Biochemist: The target is peptidyl-tRNA hydrolase from Eimeria, an enzyme that frees tRNA from unfinished peptides. The binder is a 65-residue miniprotein with two helices.

Target sequence: MLSSDTPPTGNVHSDAPTTGTSSSGEWDPLVQYVVVRRDLASELQWPLGAVVAQACHAAVDALGLAMEQSREEARRYLAEGSGMRTVVLQVSDEGELLKLREKLVQKQVGHKLWQEEPEMIPTALASIPIRKSAGRVFKGLKLLS

Starting binder: SESRWSRYVREFLKAFARLLLKLLRQLEEADRRGDPKGRRRALRRFEEEASRAARRFAEKADRDS

Computed backbone of the complex, before any changes:
């Protein structure tokens, strides 16, 4: 049983102003998660540049969404510059990508799915910048290699 | 231990971050002035510049491989 209900919890959180904007930079930083289908290269034999472009498109789309919906967090993330934390992961195929997307929708995690024209093939997705602690849905995925 | 695939993606995003901050300031200014046309122009420019940059990085990745 936690007795945090007795003291107003809000006061404690507001007392971390030195890191209130990016205090989680130490332990709970903003992270953008980017997920790419590995079968684009391994089965469909897409060149490196084409696969990278899918990831980049998804990531930029998600940042555009963040500018609309989470503007302060988008600013905080982008202000890190070279220190921006971006985790690039893989899934095996379209089916696994779409299953992941369903989980993101259910957990209300902001994201964008990239579909490659003209066939509208889903190839990648990316989250908006979110706290690392909110990224549990991405745990267990392998780094893109 | 990170692959070069991931490195290209991260390098693209880092290179693009300054442009995204510029767009964000333009969106904030348009919102402050109540300028929906200015807001749409900023977003359209972002999409065009992002597409060109992504294409350049993809071409670079292919040449390097």
């Amino acid at each position: 049983m936690l007795s945090s209900d007795t003291p107003p919890t809000g006061n404690v959180h507001s007392d971390a102003p030195t890191t209130g904007t990016s205090s989680s930079g130490e332990w709970d930083p903003l992270v953008q998660y980017v997920v790419v289908r590995r079968d684009l290269a391994s089965e469909l034999q897409w060149p490196l540049g084409a696969v990278v472009a899918q990831a980049c498109h998804a990531a930029v789309d998600a940042l555009g969404l963040a500018m609309e919906q989470s503007r302060e967090e988008a600013r905080r993330y982008l202000a890190e510059g070279s220190g921006m934390r971006t985790v690039v992961l893989q899934v095996s195929d379209e089916g696994e990508l779409l299953k992941l997307r369903e989980k993101l929708v259910q957990k209300q995690v902001g994201h964008k799915l990239w579909q490659e024209e003209p066939e509208m093939i889903p190839t990648a997705l990316a989250s908006i910048p979110i706290r690392k602690s909110a990224g549990r849905v991405f745990k267990g995925l392998k780094l893109l290699s | 231990s990170e692959s070069r695939w991931s490195r290209y993606v991260r390098e693209f995003l880092k290179a693009f971050a300054r442009l995204l901050l510029k767009l964000l300031r333009q969106l904030e200014e348009a919102d402050r002035r109540g300028d929906p046309k200015g807001r749409r122009r900023a977003l359209r420019r972002f999409e065009e510049e992002a597409s060109r940059a992504a294409r350049r990085f993809a071409e670079k990745a292919d040449r390097d491989s």

Where does it sit?

Structural biologist: On a largely nonpolar, helical surface running from target Leu48 to Leu78, with charged Glu68, Arg71 and Arg75 toward one end. The site also takes in a loop around Met84, a strand carrying Thr86 and Val88, and the target's C-terminus. All structures and binding effects here are computational predictions, with no experimental measurements behind them.

Biochemist: What does Glu47Arg do, in the binder's second helix?

Structural biologist: Predicted affinity decreases. Glu47 has no steady contact with the target, while the arginine forms salt bridges with target Asp61 and Glu68. However, binder Arg39 loses its own bridge to Glu68, so the new pairing may come at the expense of a more useful one. We keep the starting design.

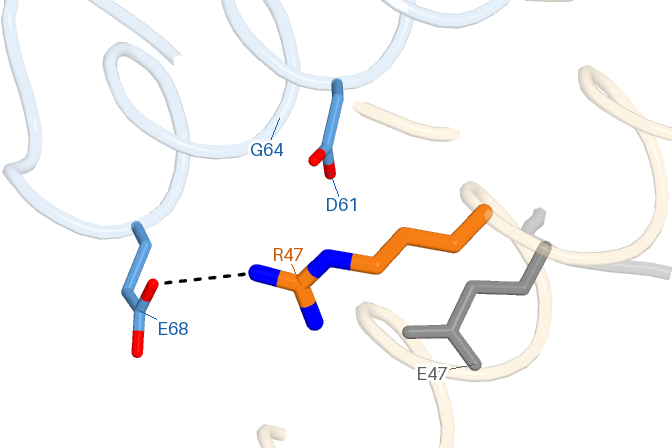
Glu47Arg near target Asp61 and Glu68, with the old side chain in gray, the new one in orange and target residues in blue. The close-ups each come from a single predicted structure, whose polar contacts are dashed; the text follows the consensus of the predictions, so the two can differ.

Biochemist: And Phe46Glu, next door?

Structural biologist: It brings a large decrease in predicted affinity. Phe46 rests against target Val60, and the mutant cannot be placed reliably on the target. A carboxylate is probably a poor substitute for a ring that covers a nonpolar side chain.

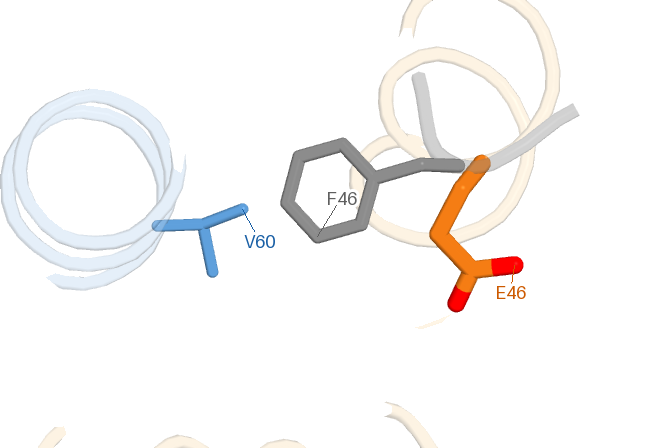
Phe46Glu laid onto the earlier design's pose, beside target Val60.

Biochemist: What about Leu13Asn, in the first helix?

Structural biologist: Predicted affinity decreases sharply. Leu13 fits against target Ala59 and Thr86, where helix and strand meet. With asparagine the binding mode becomes uncertain, plausibly because a shorter, polar side chain fills that space poorly and is costly to take out of water.

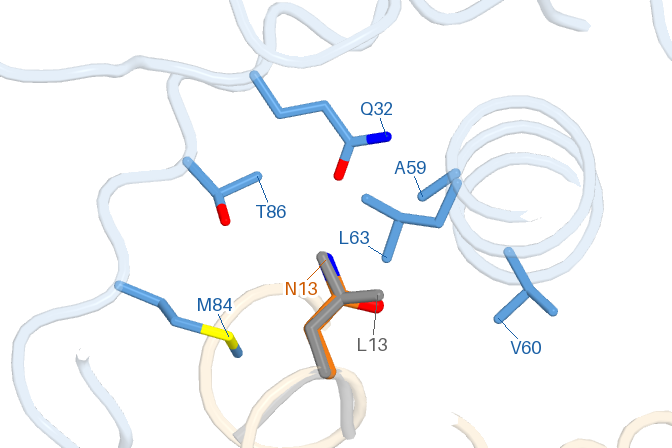
Leu13Asn with target Ala59, Val60 and Thr86.

Biochemist: How does Trp5Tyr fare, near the binder's N-terminus?

Structural biologist: Predicted affinity increases, and this mutant becomes the working design. Tryptophan touches target Ala41, Leu48, Val51 and Leu144. Tyrosine gives up Ala41, keeps the others and adds Ser145. The smaller side chain may settle more easily beside the target's C-terminus.

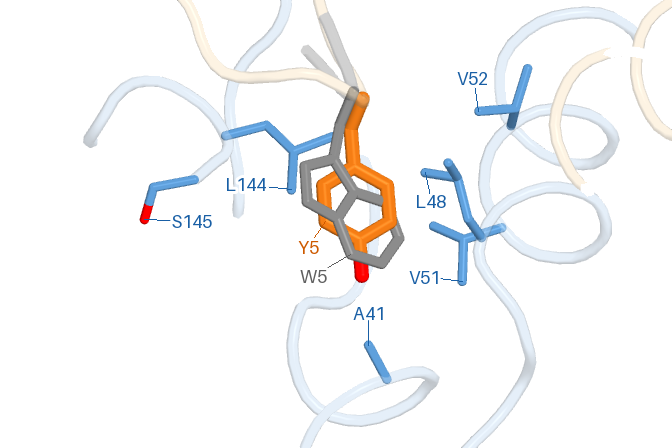
Trp5Tyr among target Ala41, Leu48, Val51, Leu144 and Ser145.

Biochemist: With Tyr5 in place, what does Ala17Arg do?

Structural biologist: It increases predicted affinity, so Arg17 joins the working design. Alanine reaches only target Met84. Arginine keeps that contact, lies along Glu80 and hydrogen-bonds to the backbone of Leu78. Its length and its hydrogen-bond donors seem suited to the spot where this target helix gives way to a loop.

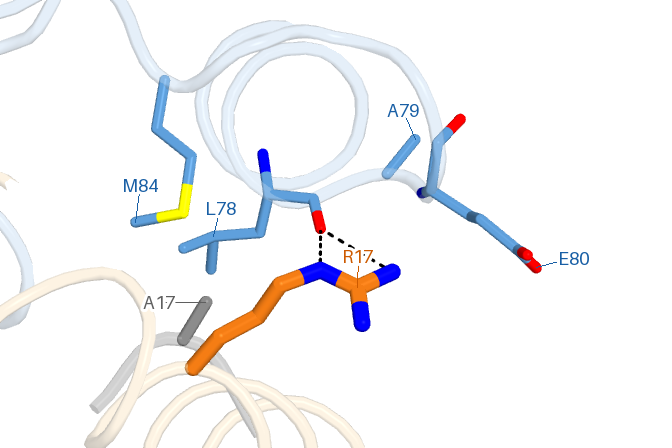
Ala17Arg with target Leu78, Glu80 and Met84.

Biochemist: What happens with Leu43Met, in the second helix?

Structural biologist: Predicted affinity is essentially unchanged. Leucine only grazes target Glu68, and methionine brushes Gly64 and Glu68 just as lightly. One loose contact replaces another, and Leu43 stays.

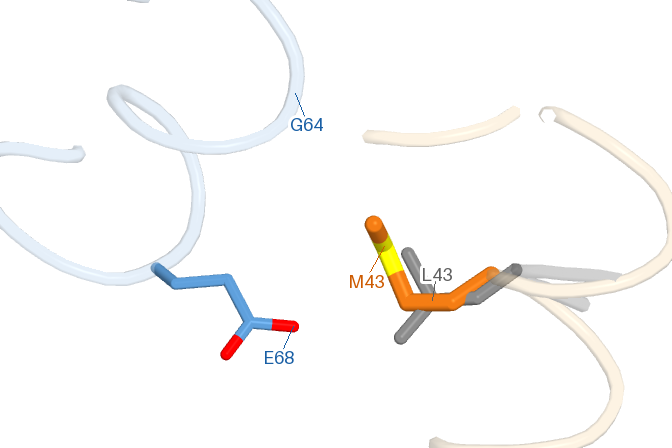
Leu43Met near target Gly64 and Glu68.

Biochemist: Suppose we combine Arg17Phe + Leu27Phe + Arg39Phe?

Structural biologist: Predicted affinity decreases steeply, and no trustworthy bound arrangement emerges. Phenylalanine can make neither Arg17's hydrogen bond to target Leu78 nor Arg39's salt bridge to Glu68, and it adds bulk where Leu27 meets target Met67. Any of these could matter, and this mutant cannot separate them.

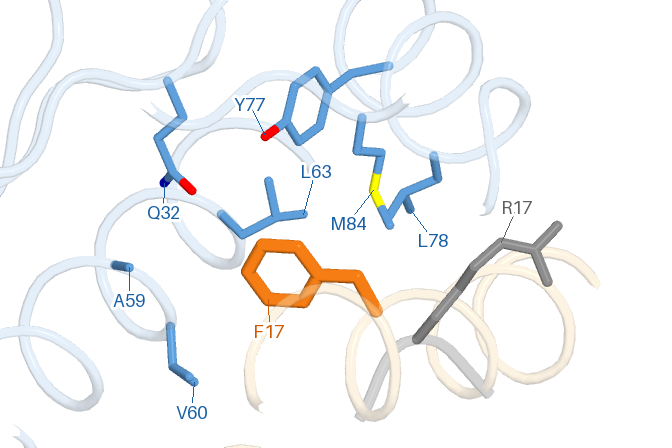
Arg17Phe, one of the combined changes, with target Tyr77, Leu78 and Met84.

Biochemist: And Ser6Ile + Arg17Asp + Ser65Tyr?

Structural biologist: That also gives a large decrease in predicted affinity, with the binder's placement left uncertain. In the working design, Ser6 and Arg17 hydrogen-bond to the backbone of target Val88 and Leu78, respectively, and the terminal Ser65 skims Leu48. Isoleucine has no hydroxyl, and aspartate would put negative charge near target Glu80. Both are plausible costs, but no single change can be blamed.

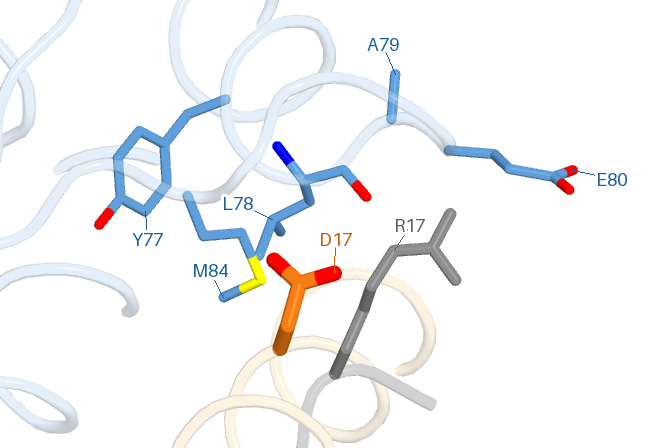
Arg17Asp laid onto the earlier design's pose, near target Leu78, Glu80 and Met84.

Biochemist: What does Arg39Leu do by itself?

Structural biologist: Predicted affinity decreases. Arg39 pairs with target Glu68 but also lies near the like charge of Arg71. Leucine removes both attraction and repulsion, and finds no lasting contact of its own. The salt bridge appears to be worth more than the repulsion costs, so Arg39 remains.

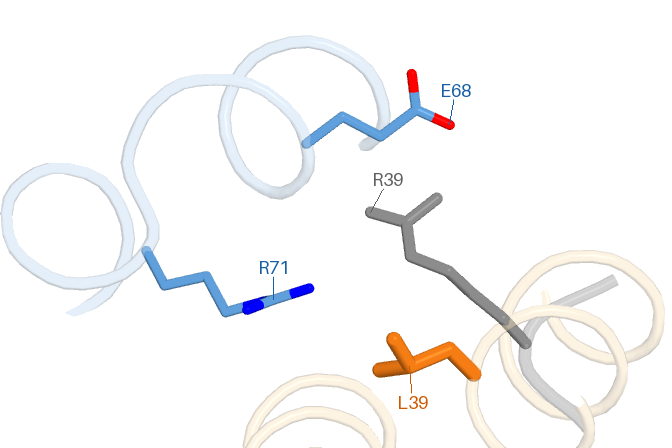
Arg39Leu beside target Glu68 and Arg71.

Biochemist: How about Arg10Leu + Phe16Tyr + Ala54Pro?

Structural biologist: Together they leave predicted affinity about where it was. Position 10 shifts from target Thr86 to Met84, and Tyr16 loses the contact phenylalanine has with Val60. Pro54 meets target Ala53 and Cys56 as well as the His57 that alanine touches. Gains and losses may cancel, and none of these changes is kept.

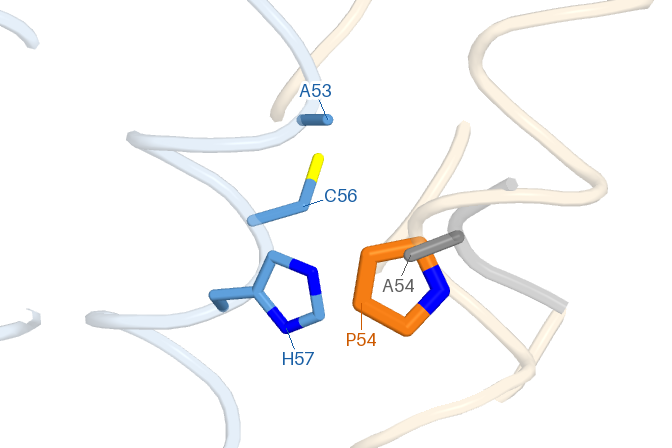
Ala54Pro with target Ala53, Cys56 and His57.

Biochemist: Back at position 13, what about Leu13Tyr?

Structural biologist: Predicted affinity decreases, so leucine stays. Tyrosine retains target Ala59 and Thr86, adds Leu63 and Met84, and hydrogen-bonds to Gln32 and the Ala59 backbone. Those richer contacts do not explain the loss. Taken with the asparagine mutant, it suggests that this spot prefers a medium-sized, purely nonpolar side chain.

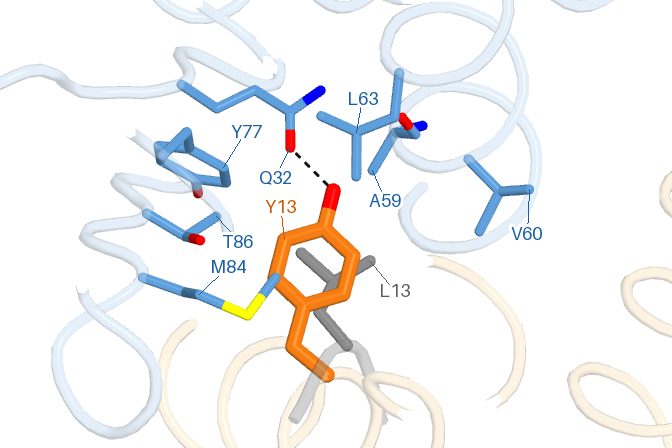
Leu13Tyr among target Gln32, Ala59, Leu63, Met84 and Thr86.

Biochemist: And Ala61Val, toward the end of the second helix?

Structural biologist: Here predicted affinity increases, and Val61 enters the working design alongside Tyr5 and Arg17. Alanine hardly reaches target Leu48 and Gly49, whereas valine sits firmly against both. Glycine has no side chain, so the extra methyl groups probably fill the room it leaves.

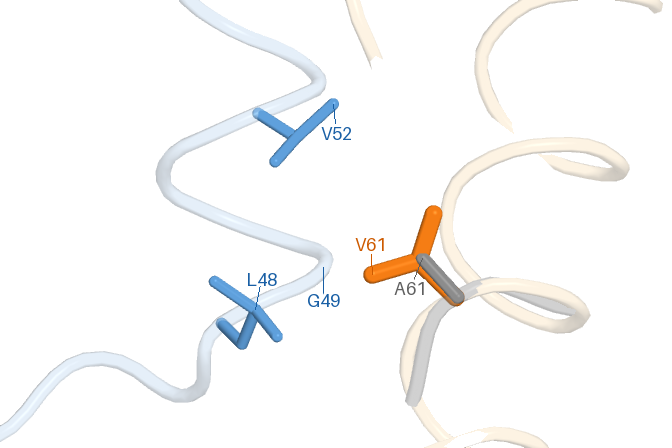
Ala61Val with target Leu48, Gly49 and Val52.

Biochemist: What does Tyr5Pro do?

Structural biologist: There is no appreciable change in predicted affinity. Proline keeps target Leu48, Leu144 and Ser145 but loses Val51, Val52 and Val88, which tyrosine reaches in the current design. Binder Ser3, Tyr8 and Val9 pick up contacts and may compensate. Tyr5 stays, though its aromatic ring seems dispensable.

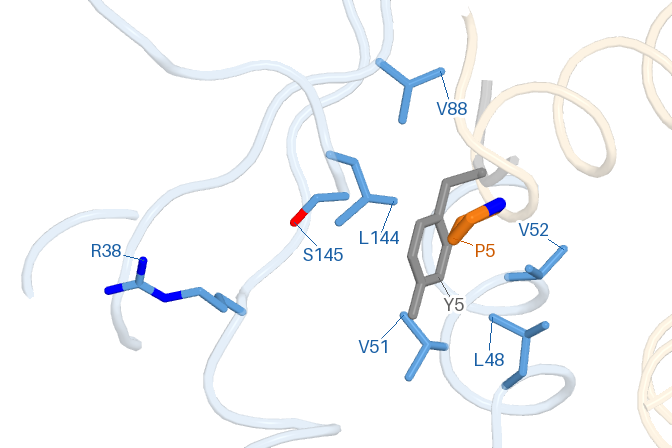
Tyr5Pro with target Leu48, Val51, Val52, Leu144 and Ser145.

Biochemist: And its neighbor, with Ser6Gln?

Structural biologist: Predicted affinity holds about level. In the current design, serine makes only glancing contact with target Val88. Glutamine lies against it and hydrogen-bonds to its backbone, but that brings no clear benefit, and the working design keeps serine.

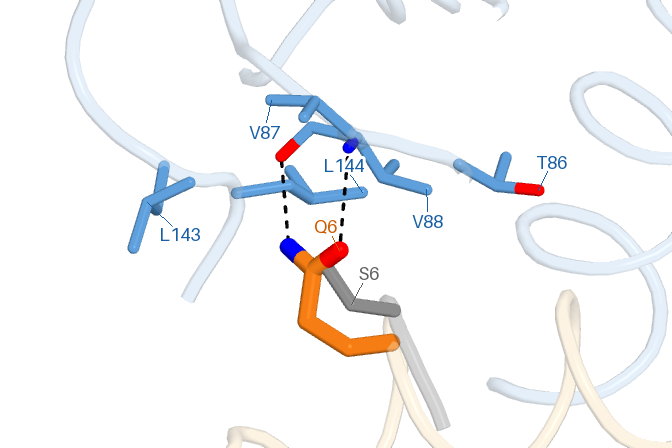
Ser6Gln beside target Thr86, Val87 and Val88.

Biochemist: Farther along the first helix, what about Leu27Trp?

Structural biologist: The change decreases predicted affinity. Leucine rests on target Met67, while tryptophan leaves it for Arg71, and binder Arg39 loses its bridge to Glu68. The bulky ring may disturb this charged corner. That same bridge is lost with Glu47Arg and Arg39Leu, which strengthens the case that it matters.

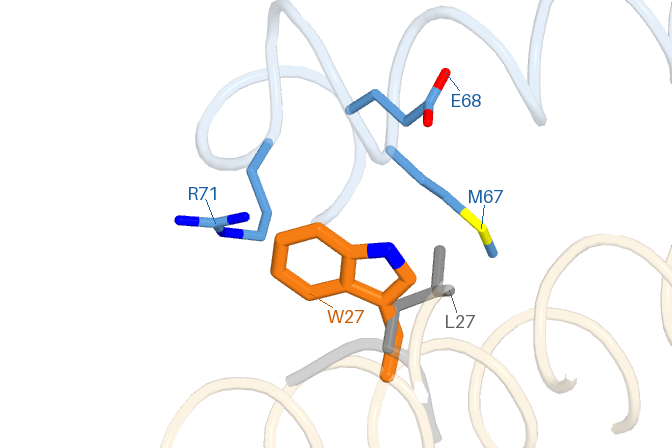
Leu27Trp with target Met67, Glu68 and Arg71.

Biochemist: How does Leu24Phe compare, a turn earlier?

Structural biologist: Predicted affinity decreases, although both side chains touch target Met67, Arg71 and Arg75. Elsewhere, binder Arg17 loses target Met84, and Ser3 loses its hydrogen bond to the Leu144 backbone. The ring might nudge the helix, but the local contacts offer no explanation. Both Leu24 and Leu27 are retained.

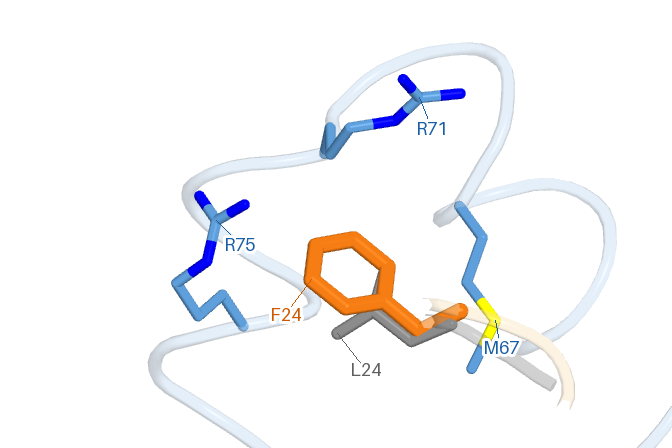
Leu24Phe with target Met67, Arg71 and Arg75.

Biochemist: What about Leu21Val?

Structural biologist: Predicted affinity is much the same, and we stay with leucine. The shorter valine loosens the contact with target Leu78, which apparently contributes little. Binder Ser3 loses its hydrogen bond here too, so that loss alone is unlikely to account for the Leu24Phe result.

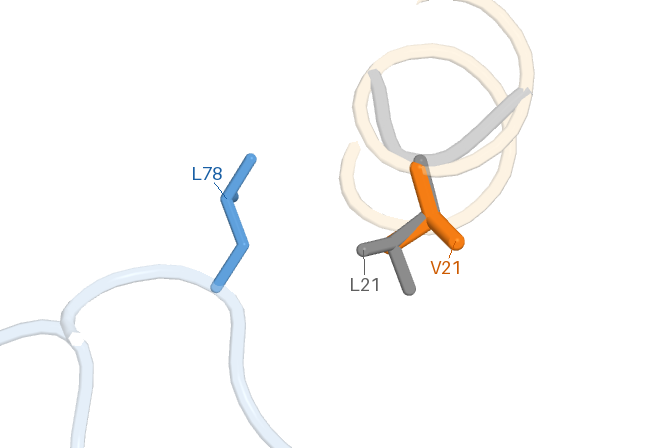
Leu21Val beside target Leu78.

Biochemist: What if position 5 carries a charge, as in Tyr5Glu?

Structural biologist: Predicted affinity hardly moves, so Tyr5 remains. Glutamate still touches target Leu48, Val52 and Leu144, while losing Val51, Val88 and Ser145. With proline and glutamate both matching tyrosine, the earlier gain may owe more to removing tryptophan's bulk than to anything special about tyrosine.

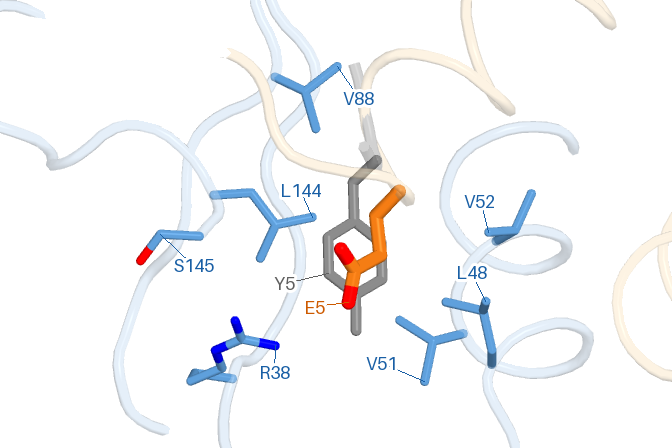
Tyr5Glu with target Arg38, Leu48, Val52 and Leu144.

Biochemist: And Ser6Gln + Leu43Phe + Ala54Val?

Structural biologist: Predicted affinity increases, and all three enter the working design. Gln6 again hydrogen-bonds to the backbone of target Val88. Phe43 lies against Gly64 and Glu68, where leucine only grazes the glutamate, and Val54 extends alanine's contact with His57 to Ala53 and Cys56.

Ser6Gln alone is neutral, which points toward the second helix or the combination. Better filling is a reasonable guess, but neither Phe43 nor Val54 is tested alone, and Pro54 makes the same contacts in a mutant with no net gain.

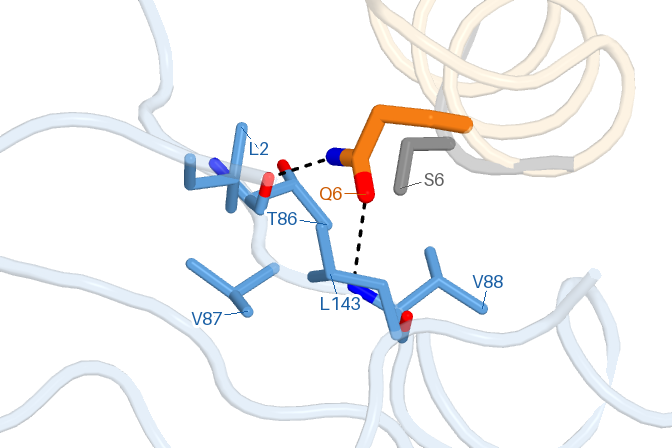
Ser6Gln near target Thr86, Val87 and Val88.

Biochemist: Which design comes out best overall?

Structural biologist: That one, which carries Trp5Tyr + Ser6Gln + Ala17Arg + Leu43Phe + Ala54Val + Ala61Val. Its predicted affinity is far higher than the starting design's, and its interface is modelled with confidence.

Final binder: SESRYQRYVREFLKAFRRLLLKLLRQLEEADRRGDPKGRRRAFRRFEEEASRAVRRFAEKVDRDS

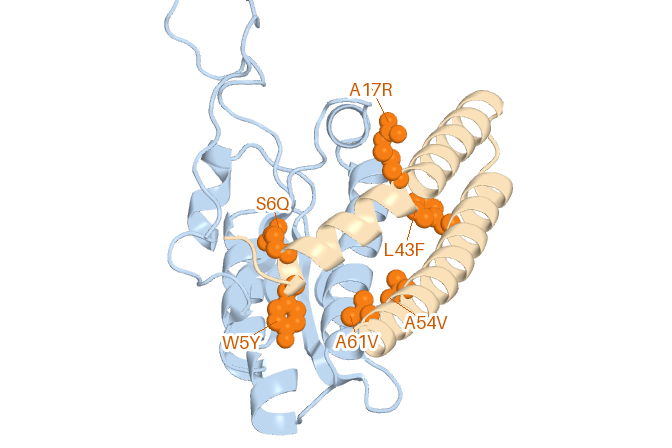
The whole final complex, with the target in pale blue, the binder in pale orange and side chains that differ from the start as orange spheres.

Biochemist: So what does this target want from a binder?

Structural biologist: The predictions favor a well-fitted nonpolar face, with binder Leu13 against target Ala59 and Thr86, Phe46 against Val60, and Leu24 and Leu27 against Met67. They favor valine at binder position 61, over target Leu48 and Gly49, and support Phe43 and Val54 as a set with Gln6. Around that face, they favor Arg17 reaching the backbone of target Leu78 and Arg39 pairing with target Glu68. Binder Glu28 and Asp31 also pair with target Arg75 and Arg71, though their worth is untested.

Binder position 5 accepts quite different side chains, with tryptophan the least favored of those tried, and position 21 tolerates valine. The predictions argue against polar replacements at 13 and 46, large rings at 13, 24 and 27, and changes that cost Arg39 its salt bridge, even when they add contacts of their own.